Designing a minibinder against a Corynebacterium ABC transporter ATPase

The target was the ATPase component of a Corynebacterium ABC-type transporter, or possibly one domain of it.

Target sequence: MLSICAKIGYSTTIAEVEMNFRKGQTYGICGENGSGKSTLLRTLCGEIHPIDGYATIDDQSVTEPSSIGKIIKISTPEFYPDISIGEHFKILTKTTKVDYDDAIKRWNLEKLLEKSPNRVSSGQQQRSFLALQLGVKCDVIVLDEPERHLDSFWIRILSEELKDRAKSGTTVILASHSQEILKVCDEVISLERYLNANK

Starting binder: MKILRLGAYFRLLSLLGIAKEAQNEEFAEFVKELVEIYFDLVFNGDDDDEDDEEFDELLREAFERAREIREERDR

All structures and binding outcomes here were predicted by computation, not measured.

1. In the binder's Ile3 to Leu variant, predicted binding was stronger than in the starting design. The start could not be placed reliably on the target, whereas this variant could. Leu3 sat in a loop without a consistent target partner, so its contacts did not explain the gain. The variant became the parent sequence, the base for further substitutions.

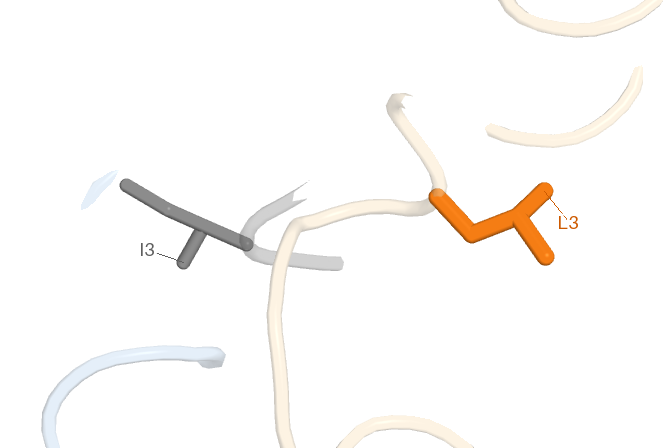
Ile3 to Leu, with the old binder laid onto the new pose, the old side chain gray and the new orange; target residues, otherwise blue, are too distant to appear. Each close-up shows one of several predicted models, with close polar atoms joined by dashes; the discussion ignores those that don't recur across predictions.

2. When Leu13 to Phe was made in the binder, predicted binding went down. Leu13, in helix 1, had rested against target Glu78, Phe79 and Tyr80, and with Phe no reliable complex emerged. The larger, rigid ring may have fitted this site poorly. Leu13 stayed.

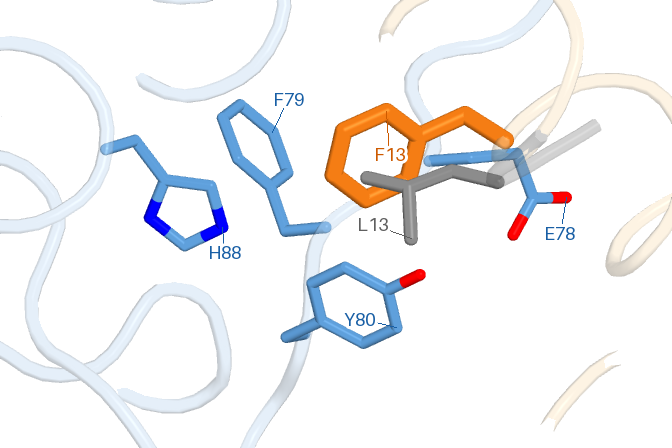
Leu13 to Phe, with target Glu78, Phe79, Tyr80 and His88.

3. Phe43 to Met was evaluated next, and the binding prediction was unfavorable. In binder helix 2, Phe43 had lain against target Ile91 and Lys94, while Met left the binder's placement uncertain. A flexible chain probably covered that surface less well than a flat ring. Phe43 was retained.

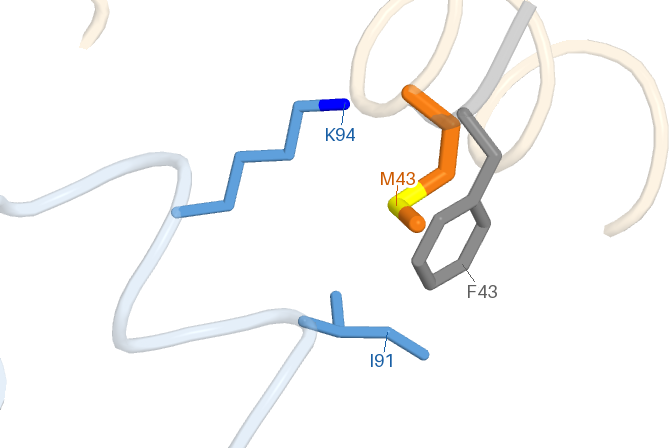
Phe43 to Met, with target Ile91 and Lys94.

4. Bearing Phe63 to Val in helix 3, the binder was predicted to bind about as strongly as the parent sequence. The smaller residue lost contact with target Ile68. Elsewhere, binder Lys20 and Asp74 gained salt bridges to target Glu78 and Arg42, respectively, perhaps compensating. The substitution was not kept.

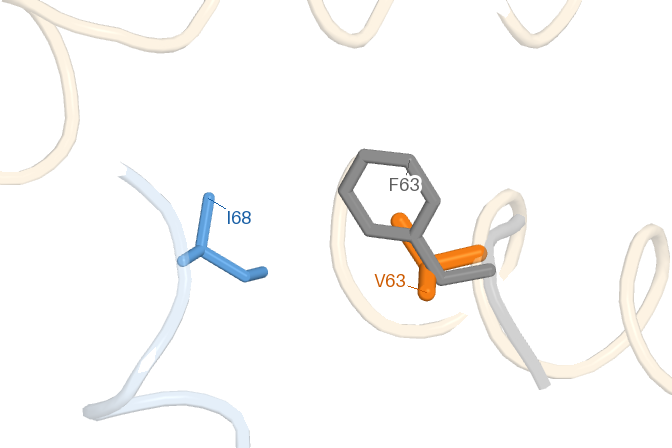
Phe63 to Val, with target Ile68.

5. Arg70 to Asp: modelled binding deteriorated. In binder helix 3, Arg70 had formed a salt bridge with target Glu47 and touched target Tyr10, Ile48 and the like-charged Arg42. With Asp, no dependable binding arrangement was found, possibly because its negative charge repelled Glu47. The parent sequence stood.

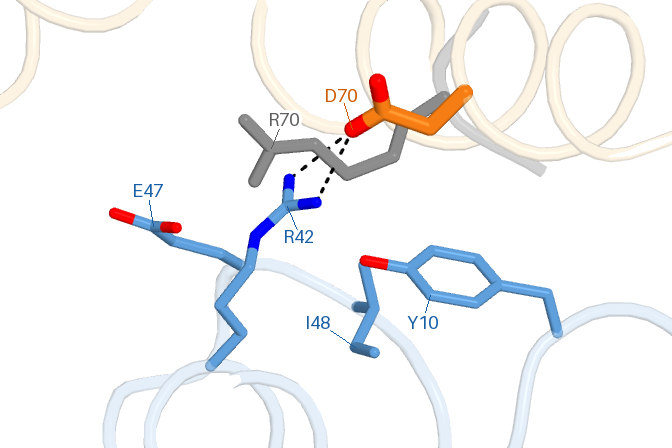
Arg70 to Asp, with target Tyr10, Arg42, Glu47 and Ile48.

6. The binder carrying Asp74 to Gln roughly matched the parent sequence in predicted binding. Both side chains at this helix 3 position leaned on target Tyr10, suggesting that the contact did not require a charge. Asp74 stayed.

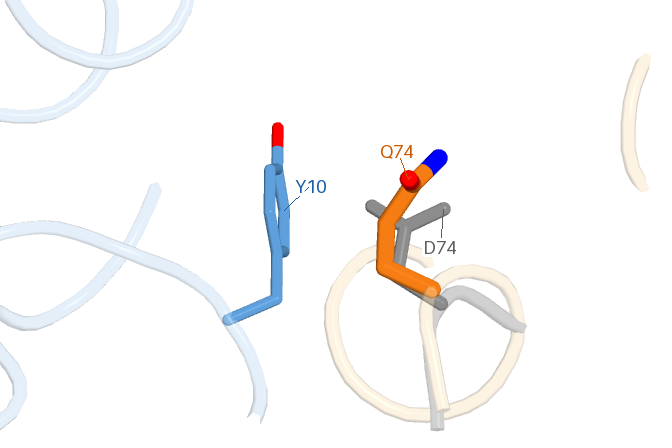
Asp74 to Gln, with target Tyr10.

7. In the Phe39 to Ile variant, computed binding was stronger. This residue of binder helix 2 contacted target Tyr80 and Ile91 both before and after, while binder Phe43 newly reached target Lys90. The smaller, branched side chain may have let the helix settle better against the same hydrophobic partners. Ile39 entered the parent sequence.

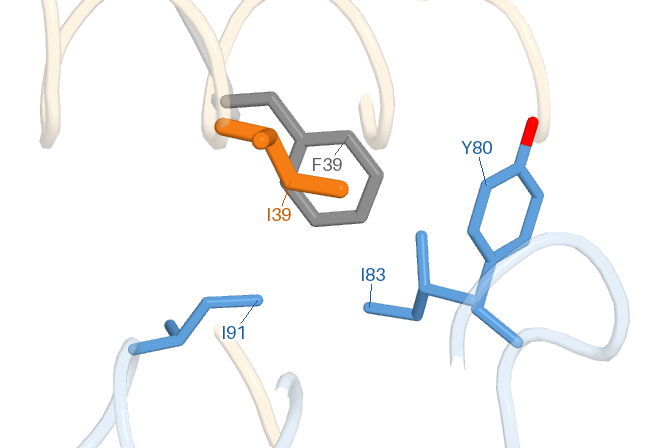
Phe39 to Ile, with target Tyr80, Ile83 and Ile91.

8. When Leu3 to Val, Val42 to Leu and Phe43 to Met were made together, predicted binding fell sharply. Binder position 3 still lacked a stable partner. In helix 2, position 42 kept target Thr95 but traded Lys94 for Ile91, while position 43 shifted from target Lys90 and Ile91 to Lys94. Met43 had been unfavorable alone and probably contributed, though the other substitutions could have too. None was kept.

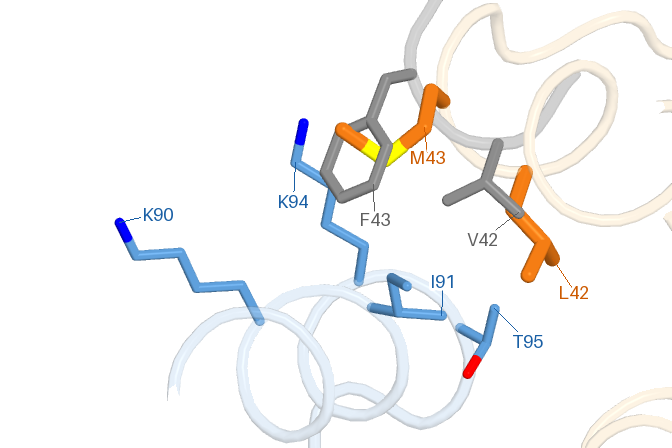
Val42 to Leu and Phe43 to Met, with target Lys90, Ile91, Lys94 and Thr95.

9. Glu36 to Ile was assessed, and its predicted effect on binding was about neutral. In binder helix 2, Glu36 had hydrogen-bonded to target Tyr80 but lain near the negative target Asp82. Ile only grazed Tyr80, so losing the bond and relieving the repulsion may have cancelled out. The parent sequence was unchanged.

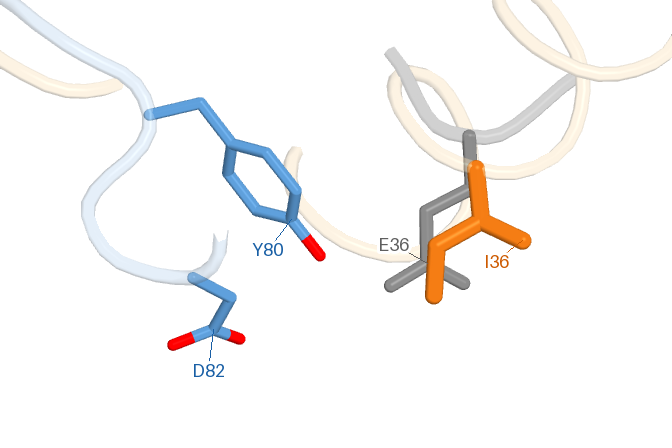
Glu36 to Ile, with target Tyr80 and Asp82.

10. Bearing Phe10 to Leu in helix 1, the binder was expected to bind more strongly. Leu preserved the contacts with target Leu92, Leu132 and Gln133 and added Val136. This largely aliphatic patch seemed to accommodate a branched chain better than a ring. Leu10 was carried forward.

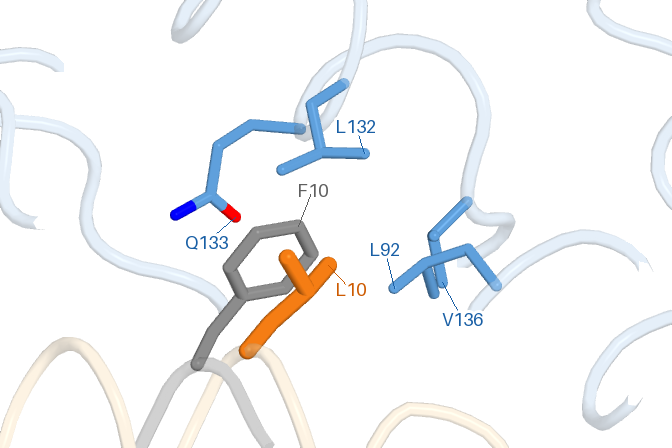
Phe10 to Leu, with target Leu92, Leu132, Gln133 and Val136.

11. Tyr9 to Phe, Arg60 to Val and Arg70 to Ala: predicted binding improved. In binder helix 1, Phe9 gave up a hydrogen bond to target His88 but remained against His88, Ile91 and Leu92. In helix 3, Val60 settled onto target Pro65, which Arg had only brushed. Binder Ala70 lost the salt bridge to target Glu47 but removed a positive charge near target Arg42 and Lys73. Better hydrophobic contact and less repulsion were both plausible, but could not be separated. All three were kept.

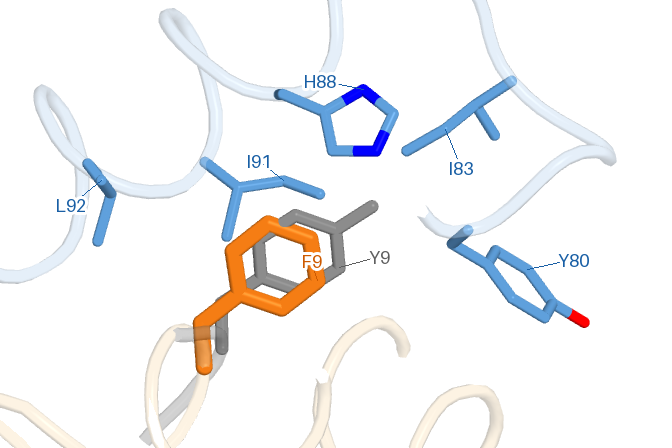
Tyr9 to Phe, with target Tyr80, Ile83, His88, Ile91 and Leu92.

12. The binder carrying Arg5 to Phe, Leu6 to Gly and Arg67 to Ala about equalled the parent sequence in modelled binding. In helix 3, Arg67 had hydrogen-bonded to the backbone of target Gly46 and lain along Glu47, Ile48, His49 and Thr63, and Ala kept little of this. In the binder's loop, Gly6 remained marginal, but Phe5 and Leu3 reached target Gly69 and Ile68, respectively, perhaps offsetting the loss. The variant was set aside.

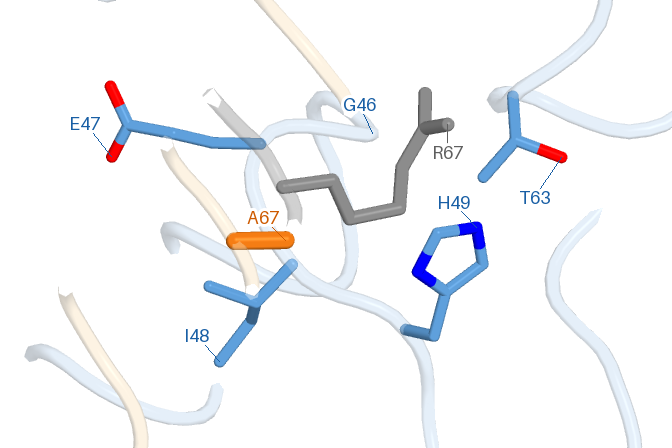
Arg67 to Ala, with target Gly46, Glu47, Ile48, His49 and Thr63.

13. In the variant with Leu6 to Ala, Arg11 to Ser and Glu36 to Arg, predicted binding was stronger. All three new side chains touched the target only lightly. Ser11, in binder helix 1, lost hydrogen bonds to the target backbone at Ile68 and Ile71. Binder Arg36 lost the bond to target Tyr80 but reversed the charge near target Asp82. Binder Lys20 and Asp74 gained salt bridges to target Glu78 and Arg42. Better charge matching may have helped, though no single substitution could be credited. This became the parent sequence.

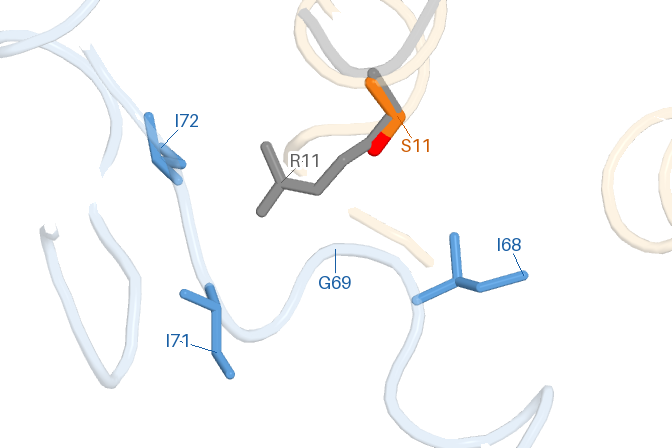
Arg11 to Ser, with target Ile68, Gly69, Ile71 and Ile72.

14. When Gly7 to Pro, Ala8 to His and Ser14 to Gln were made, predicted binding stayed about level. Pro7, in the binder's loop, met target Gly69. In helix 1, Gln14 hydrogen-bonded to target Glu47, which Ser had scarcely reached, and position 8 remained without a partner. The added contacts brought no clear benefit, and the variant was not adopted.

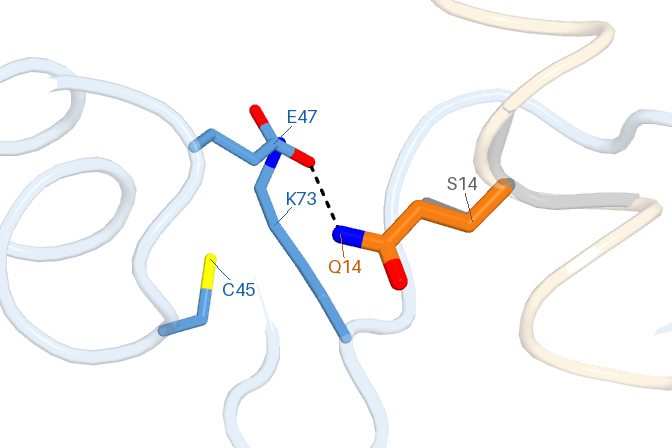
Ser14 to Gln, with target Cys45, Glu47 and Lys73.

15. Phe9 to Met, Leu10 to Tyr and Leu13 to Arg were evaluated together, and the binding prediction was strongly unfavorable. In binder helix 1, Met9 kept the old partners and added target Tyr80, Tyr10 lost target Leu92 and Leu132, and Arg13 hydrogen-bonded to target Gln133 and the Glu78 backbone. Binder helix 2 also lost contacts with target Tyr80. Larger, more polar groups probably disrupted hydrophobic packing more than new hydrogen bonds could repay. The parent sequence stood.

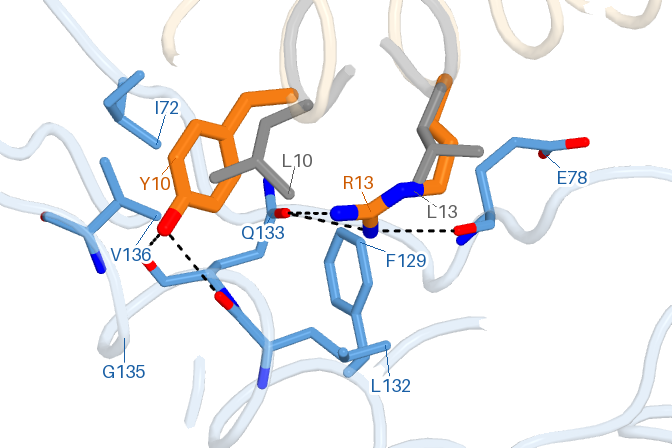
Leu10 to Tyr and Leu13 to Arg, with target Ile72, Glu78, Leu132, Gln133 and Val136.

16. Bearing Leu13 to Tyr, Leu16 to Phe and Glu71 to Asp, the binder was predicted to bind far less strongly. Its Tyr13 reached target Phe129 and Leu132, while its Leu10 lost Leu132 and its Phe9 lost target His88, suggesting crowding. Binder position 16 still lay against target Glu78. In binder helix 3, the shorter Asp71 lost the hydrogen bonds to target His49 and the contact with Ile48. The blame could not be apportioned, and none was kept.

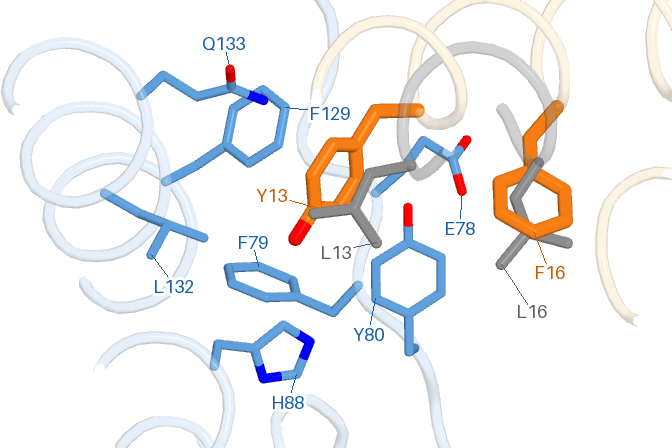
Leu13 to Tyr and Leu16 to Phe, with target Glu78, Phe79, Tyr80, His88, Phe129 and Leu132.

17. Asp56 to Tyr: computed binding held roughly steady. Asp56, in binder helix 3, had no lasting target contact, whereas Tyr lay on target Pro65 and hydrogen-bonded to its backbone. The contacts did not explain why this brought no gain. Asp56 stayed.

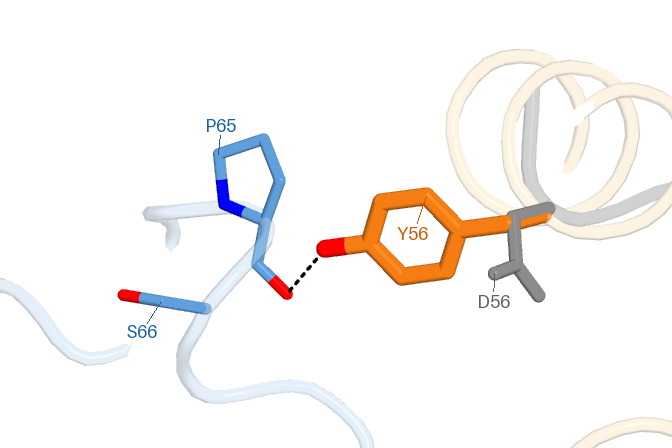
Asp56 to Tyr, with target Pro65 and Ser66.

The best design overall was variant 13, with a confidently modelled interface and far better predicted binding than the start. Its changed residues were Leu3, Ala6, Phe9, Leu10, Ser11, Arg36, Ile39, Val60 and Ala70.

Final binder: MKLLRAGAFLSLLSLLGIAKEAQNEEFAEFVKELVRIYIDLVFNGDDDDEDDEEFDELLVEAFERAREIAEERDR

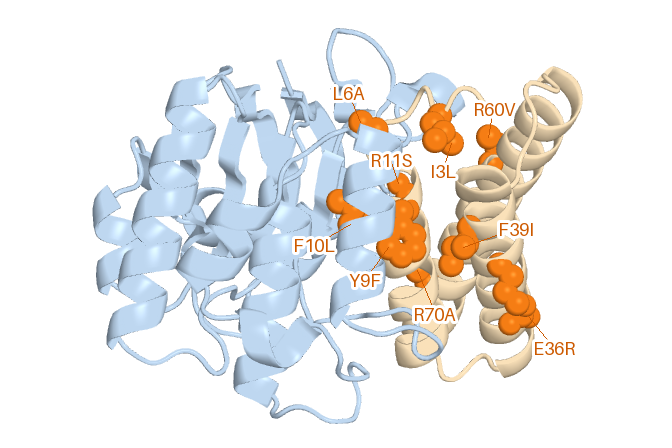
The final complex, with the target pale blue, the binder pale orange and side chains that differ from the start as orange spheres.

The predictions favored a closely fitted hydrophobic center. In binder helix 1, Phe9, Leu10 and Leu13 covered the target surface around Tyr80, His88, Leu92 and Leu132. In helix 2, Ile39, Val42 and Phe43 covered target Tyr80, Ile91, Lys94 and Thr95. Single substitutions favored branched aliphatic residues over Phe at binder positions 10, 13 and 39, but Phe over Met at 43.

Around that center, the favored design matched polar partners. Binder Lys20 paired with target Glu78, binder Glu21 and Asp74 paired with target Arg42, and the binder's long Arg67 and Glu71 hydrogen-bonded to target Gly46 and His49, though none of these was shown to be essential alone. The predictions argued against larger residues at binder position 13, Asp at 70 and, less certainly, polar groups in the center or a shorter side chain at 71. Extra contacts at the edges did not by themselves improve predicted binding.